# Substitutions in a minibinder for NADH-quinone oxidoreductase subunit F

The target is NADH-quinone oxidoreductase subunit F from the Terrabacteria group, possibly a single domain of it.

Target sequence: MDINVCIGSACHLKGSYDVIKEFQKLLKEYNLEDKITLKGAFCLNHCVEAVSTKIDNEKVISMTPEKVKPLLEEIAKEHKWNI

Starting binder: SFKENFEELKAHPDRPAAELILDYVNMVEAIKQGLIEGEEMTKEELKEFAKLVKKNMPGEVTAERIKEEFERENLKVPEEVLEEVIERIIEALQ

Structure prediction before any mutation:
């Protein structure tokens, strides 16, 4: 599974690297590094939202550092991964 | 990949020079963190990029002008990466 976080200039100003740091921290804490690949991308083009984030080929979503934990917990539940 | 991200950068060439440079800084940082796969720009690609920066920053492109623009716009980036990118851009314009 791929999670793509926008690292373009607009998302940089909205705190994309803080979102990335939180993903890296929790992927390690939850032991999900072998199941989820965190990637950066410029071409998420969802310019009205906070930090644009795309899970695989799904809809672009709005992220903040506070939303990372519930997102990963929801993904793990949907895939029946123990965290 | 780096190549896919570089093509997206080129698809929007008429942006303020600070935005173009910030995108490149973010690509370099993302490669260093393993967030983007692939190699950085070739020398030819870097020359193309530097010309886009020059087009969008009329006058002499200097480290001082670029740093002043980043400070004025409150663009927070790793200083080491910004210095590396600035050096590459200026060298490519020689």
């Amino acid at each position: 599974m791929d999670i793509n976080v926008c690292i373009g200039s607009a998302c940089h100003l909205k705190g994309s690297y803080d979102v990335i740091k939180e993903f890296q921290k929790l992927l390690k804490e939850y032991n999900l590094e072998d199941k989820i690949t965190l990637k950066g991308a410029f071409c998420l083009n969802h310019c009205v939202e906070a930090v644009s984030t795309k899970i695989d080929n799904e809809k672009v979503i709005s992220m903040t550092p506070e939303k990372v934990k519930p997102l990963l917990e929801e993904i793990a539940k949907e895939h029946k991964w123990n965290i | 990949s780096f190549k896919e991200n570089f093509e997206e950068l080129k698809a929007h060439p008429d942006r303020p020079a600070a935005e173009l440079i910030l995108d490149y800084v973010n690509m370099v940082e993302a490669i260093k963190q393993g967030l983007i796969e692939g190699e950085e720009m070739t020398k030819e690609e870097l020359k193309e990029f530097a010309k886009l920066v020059k087009k969008n920053m009329p006058g002499e492109v200097t480290a001082e002008r670029i740093k002043e623009e980043f400070e004025r716009e409150n663009l927070k980036v790793p200083e080491e990466v910004l210095e590396e990118v600035i050096e590459r851009i200026i060298e490519a314009l020689q």

All structures and binding effects described here are computed, not measured.

## 1. E29W

E29, on the binder's second helix, lies against target Y17. Substituting tryptophan is predicted to improve binding, and this mutant becomes the best design so far. W29 reaches target I20 as well as Y17, and its broad ring probably covers these nonpolar surfaces better than a charged glutamate can.

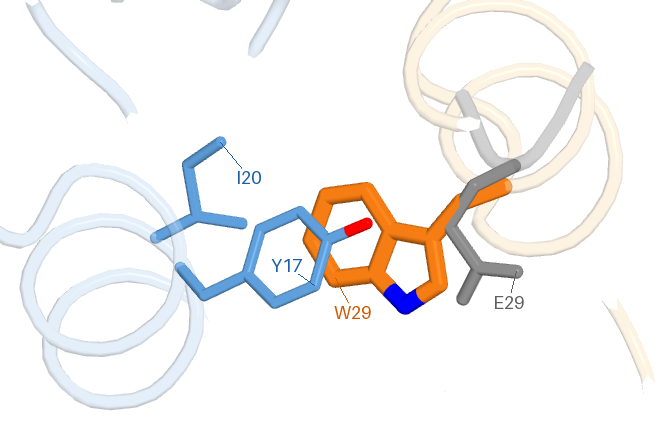
E29W beside target Y17 and I20, with the old side chain gray, the new one orange and target residues blue. Throughout, dashed lines are the polar contacts of just the one model drawn; a bond that most other predictions lack is treated as absent in the text.

## 2. L22T+L75I

Binder L22, in the second helix, rests on target S9 and H12, while loop residue L75 grazes target L13. The pair is predicted to impair binding and is dropped. T22 keeps the same partners, and I75 brushes H12 instead. Threonine may fill the space less well than leucine, but neither substitution is isolated.

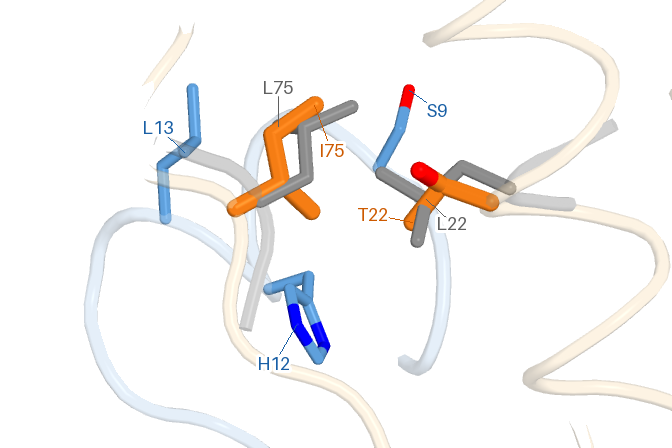
L22T+L75I with target S9, H12 and L13.

## 3. D23A+Q33G

In the second helix, binder D23 hydrogen-bonds to the backbone and side chain of target S9 and lies against F42, while binder Q33 hydrogen-bonds to target Q24. Predicted binding is impaired, so neither substitution is kept. These bonds disappear, as do contacts from the binder's first helix to F42. Any of these losses could contribute.

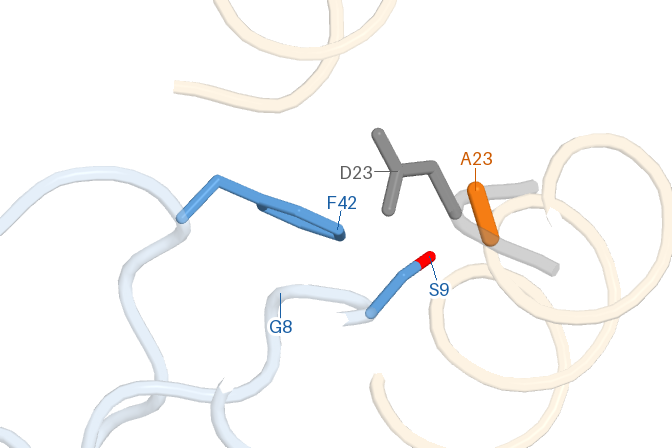
D23A with target G8, S9 and F42.

## 4. E19H+L35I

Binder E19, in the second helix, touches target S9 and bonds to it through its own backbone. Loop residue L35 nestles against target I20, L38 and K39, sharing a backbone hydrogen bond with G40. Together the substitutions are predicted to improve binding, and both carry forward. H19 still touches S9, without the bond, and I35 retains leucine's partners. Isoleucine may fit better, though the contacts show no clear cause.

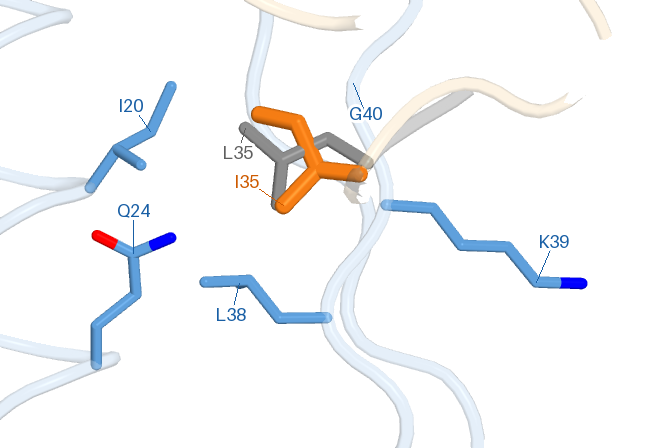
L35I with target I20, Q24, L38, K39 and G40.

## 5. L22Q

Binder L22 sits against target S9 and H12. Glutamine here is predicted to impair binding severely and is discarded. Q22 forms a hydrogen bond to H12, while binder N26 loses its own bond to that residue. The new polar group may compete with N26, and it probably packs less favorably than leucine.

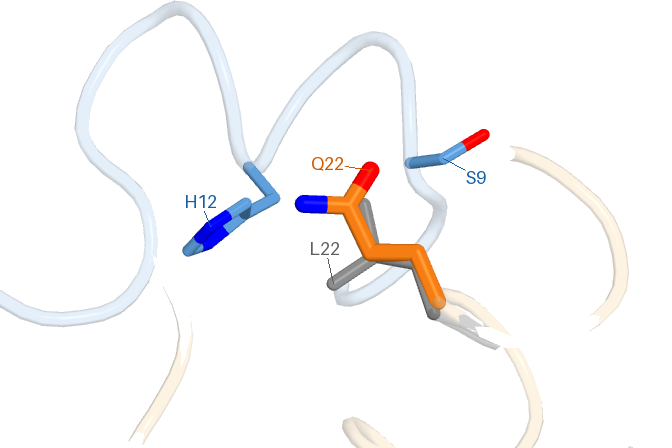
L22Q with target S9 and H12.

## 6. N5H+L75I

N5, on the binder's first helix, touches target F42 and hydrogen-bonds to the backbone of G40 and F42. Binder L75 rests on target L13. This mutant is predicted to improve binding and becomes the best design so far. H5 gives up the bonds but stays on F42, which gains binder F2 as a partner and loses binder E8, L9 and D23. I75 only skims target H12 and L13. Ring-to-ring packing may explain the gain, although I75 could share the credit.

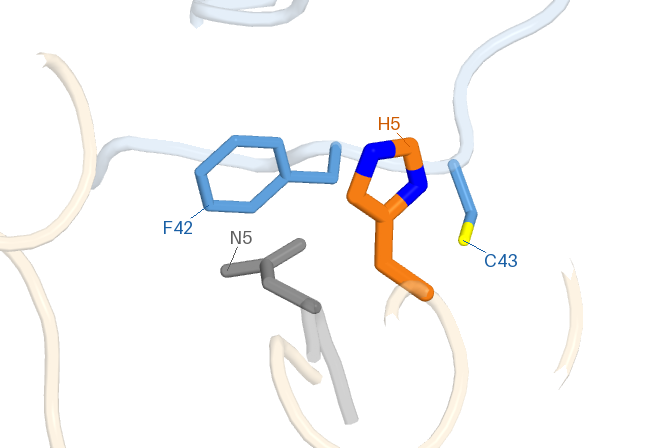
N5H with target F42 and C43, the old binder laid onto the new pose.

## 7. A30P+K76R

Binder A30, in the second helix, grazes target I7, and the backbone of loop residue K76 bonds to target H12. A large impairment of binding is predicted, and the mutant is set aside. P30 presses on I7. R76 keeps the backbone bond and forms a salt bridge with target D18, but approaches the like-charged K21. Binder N26 loses target Y17, perhaps because proline distorts their shared helix; charge repulsion may also contribute.

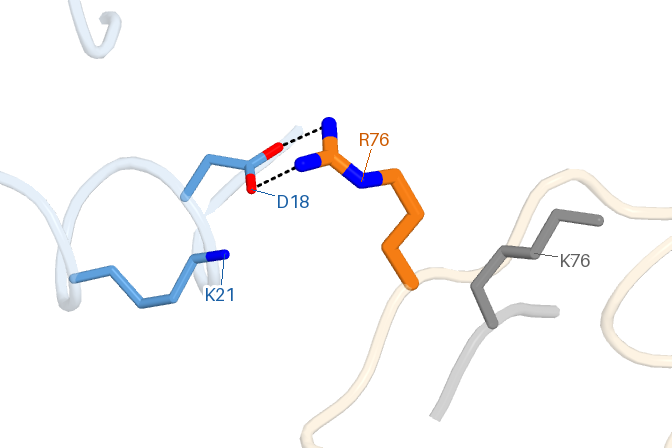
K76R with target D18 and K21.

## 8. D23S+E39P

Binder D23 hydrogen-bonds to the backbone of target S9, while loop residue E39 has no lasting target contact. Predicted binding is essentially unchanged, and the best design so far stands. S23 only brushes target S9 and F42, and P39 makes no steady contact. The aspartate's bond appears dispensable in this setting.

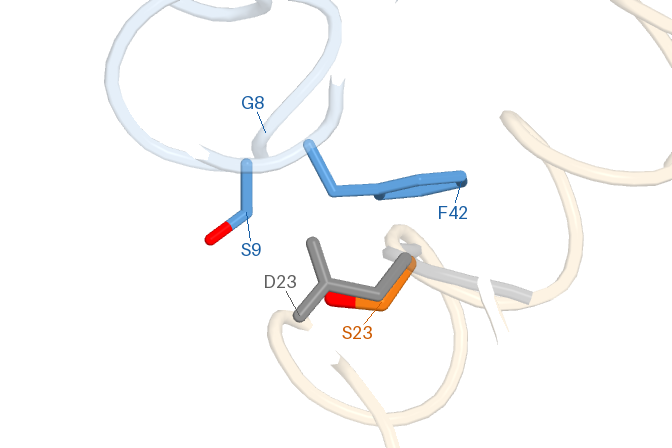
D23S with target G8, S9 and F42.

## 9. H5Y+I35K

Binder H5 lies on target F42, and binder I35 on target I20, L38 and K39. The combination is predicted to impair binding greatly and is not kept. Y5 extends to target L44. K35 preserves the backbone bond to target G40 but loses I20 and L38. Placing a charge at this hydrophobic patch, beside K39, is a plausible cause, though Y5 is not tested alone.

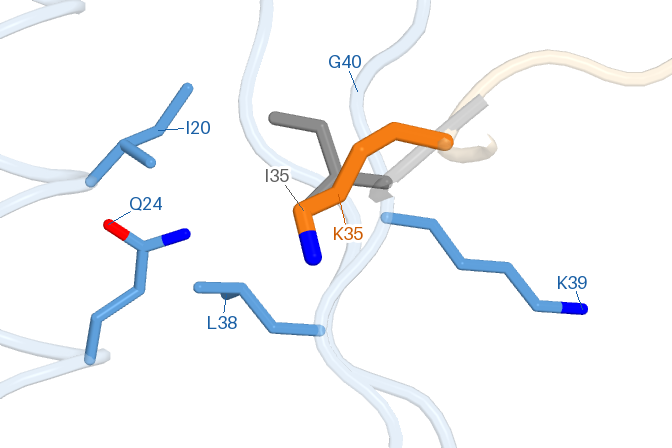
I35K with target I20, Q24, L38, K39 and G40.

## 10. H5Q+E37D

Binder H5 contacts target F42, whereas loop residue E37 has no steady partner on the target. The substitutions are predicted to impair binding, so both are dropped. Q5 still meets F42, and D37 stays free of the target. Losing the histidine ring may matter, but the contacts do not settle it.

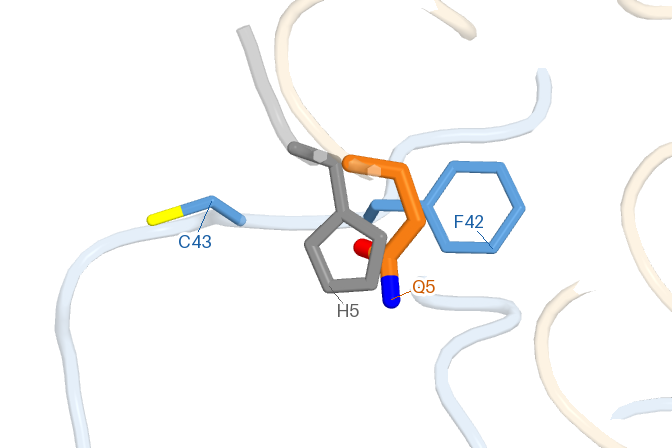
H5Q with target F42 and C43.

## 11. L22Q+I35V+V77A

Binder L22 covers target S9 and H12, I35 meets target I20, L38 and K39, and loop residue V77 skims target H12 and Y17. Binding is predicted to be strongly impaired, and the mutant is discarded. V35 falls short of I20, while Q22 and A77 leave H12, which also loses its bonds to binder N26 and K76. Since L22Q alone was costly, the other substitutions cannot be judged.

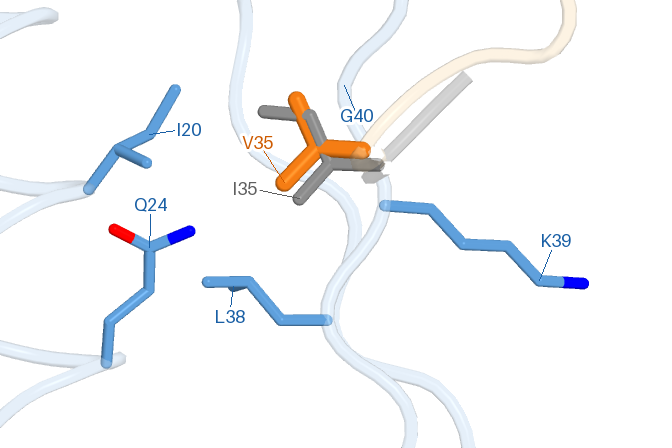
I35V with target I20, Q24, L38, K39 and G40.

## 12. H5I+I35T

Binder H5 rests on target F42, and binder I35 on the patch around target I20 and L38. Here the prediction is severely impaired binding, and neither substitution is retained. The complex cannot be modelled reliably, so the new contacts are unknown. Threonine's hydroxyl may suit the hydrophobic patch poorly.

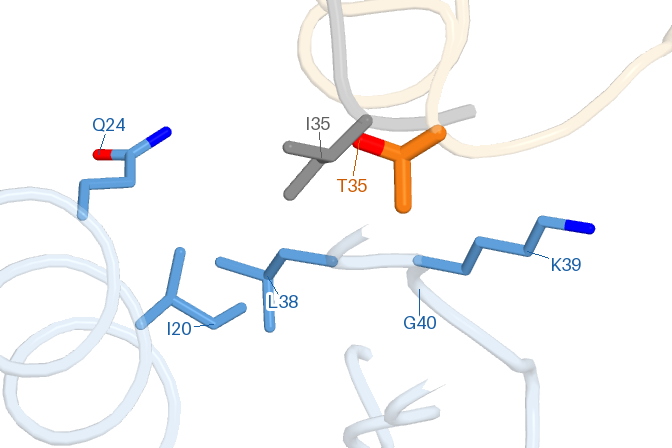
I35T with target I20, Q24, L38, K39 and G40.

## 13. H5I

Binder H5, the partner of target F42, now changes alone. Isoleucine is predicted to impair binding, so histidine stays. I5 still touches F42, perhaps less favorably than a flat ring. The loss is smaller than in mutant 12, suggesting that I35T added a cost there.

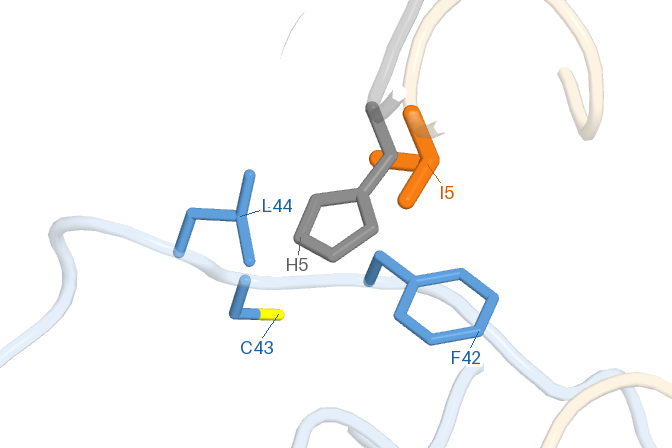
H5I with target F42, C43 and L44.

## 14. L22S+V25E+I35L

Binder L22 lies against target S9 and H12, its helical neighbor V25 grazes target Y17, and I35 occupies the target's I20 patch. This trio is predicted to impair binding sharply and is dropped. L35 keeps isoleucine's contacts, but S22 only brushes S9, E25 makes no lasting contact, and binder K76 loses its bond to H12. Reduced packing around H12 is one likely contributor.

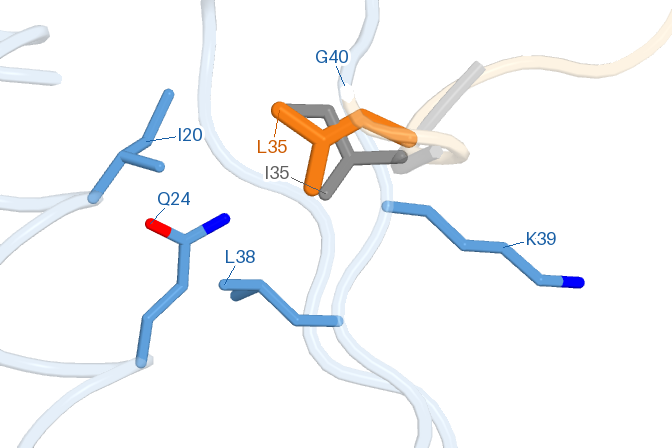
I35L with target I20, Q24, L38, K39 and G40.

## 15. D23S+I36L+I86M

Binder D23 bonds to the backbone of target S9, loop residue I36 leans on target F42, and I86, in the fifth helix, has no steady target contact. Improved binding is predicted, making this the best design so far. S23 lightly touches target S9 and F42, L36 skims target G40 and F42, and M86 stays off the interface. These contacts do not explain the gain. The neutral mutant 8 also carried D23S, which tentatively points to the other substitutions.

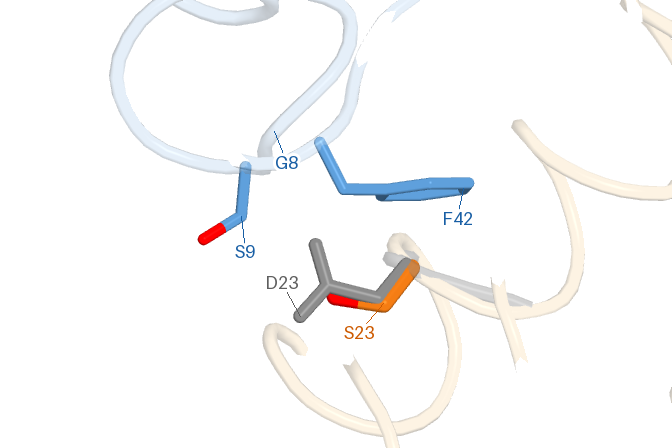
D23S with target G8, S9 and F42.

## 16. W29Y+L36I

Binder W29 spans target Y17 and I20, while binder L36 grazes target G40 and F42. The mutant is predicted to impair binding substantially and is set aside. I36 returns to F42, and Y29 holds Y17 but loses I20. The smaller ring probably gives up useful coverage, though the reversion at 36 may also count.

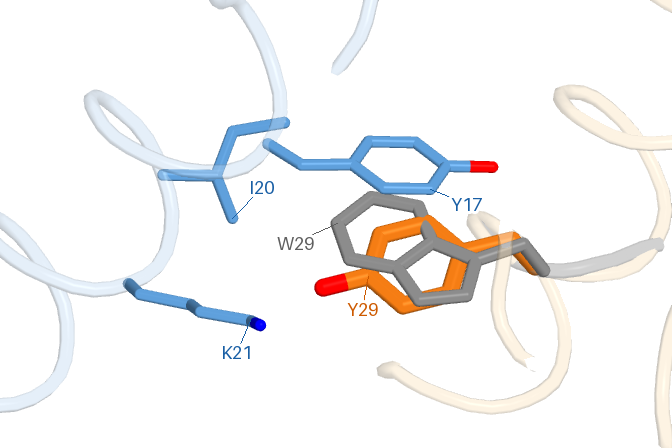
W29Y with target Y17, I20 and K21.

## 17. N26L+L36V

N26, in the binder's second helix, hydrogen-bonds to target H12, Y17 and the backbone of I7. Binder L36 lightly touches target G40 and F42. Predicted binding is heavily impaired, so neither substitution carries forward. V36 sits closer against G40 and F42, while L26 merely rests on H12. Leucine cannot reproduce the amide's hydrogen bonds, the likeliest cause, although V36 is not isolated.

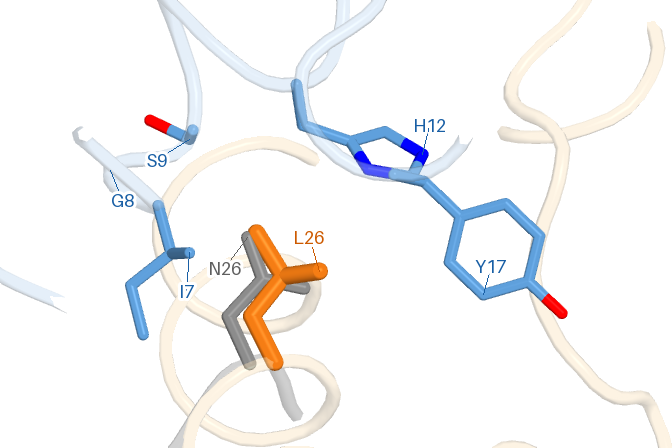
N26L with target I7, G8, S9, H12 and Y17.

## 18. H19E

Binder H19 touches target S9. Restoring glutamate is predicted to leave binding about the same, and histidine is retained. E19 regains the backbone bond to S9. This tolerance suggests that L35I drove the gain in mutant 4, although the surrounding design has since changed.

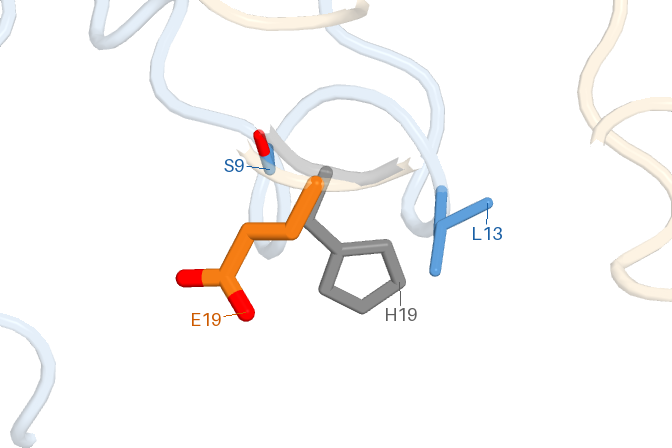
H19E with target S9 and L13.

## The final design

Mutant 15 is the best overall, carrying N5H+E19H+D23S+E29W+L35I+I36L+L75I+I86M. Its interface is modelled with confidence, and it is predicted to bind far better than the starting design.

Final binder: SFKEHFEELKAHPDRPAAHLILSYVNMVWAIKQGILEGEEMTKEELKEFAKLVKKNMPGEVTAERIKEEFERENIKVPEEVLEEVMERIIEALQ

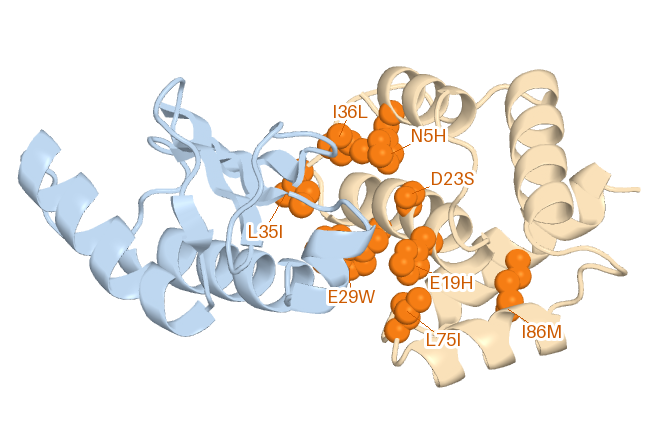
The whole final complex, with the target pale blue, the binder pale orange and side chains that differ from the start as orange spheres.

## What the target wants from a binder

The predictions favor nonpolar packing around a precisely placed polar residue. Binder position 29 suits a large aromatic, tryptophan, spanning target Y17 and I20. Position 22 suits leucine against target S9 and H12. Position 35 suits isoleucine against target I20, L38 and K39, with its backbone bonded to G40. Target F42 is met by binder F2, M27 and H5, where histidine is preferred to isoleucine. Amid this packing, binder N26 supplies hydrogen bonds to target I7, H12 and Y17, and the backbone of binder K76 also holds H12. Positions 19 and 23 appear more tolerant.

The predictions disfavor glutamine at 22 and, on the less certain evidence of combined substitutions, small polar residues at 22, charged or polar residues at 35, a smaller ring at 29, leucine at 26 and proline at 30. An added hydrogen bond or salt bridge does not ensure better predicted binding, particularly when existing contacts are lost with it.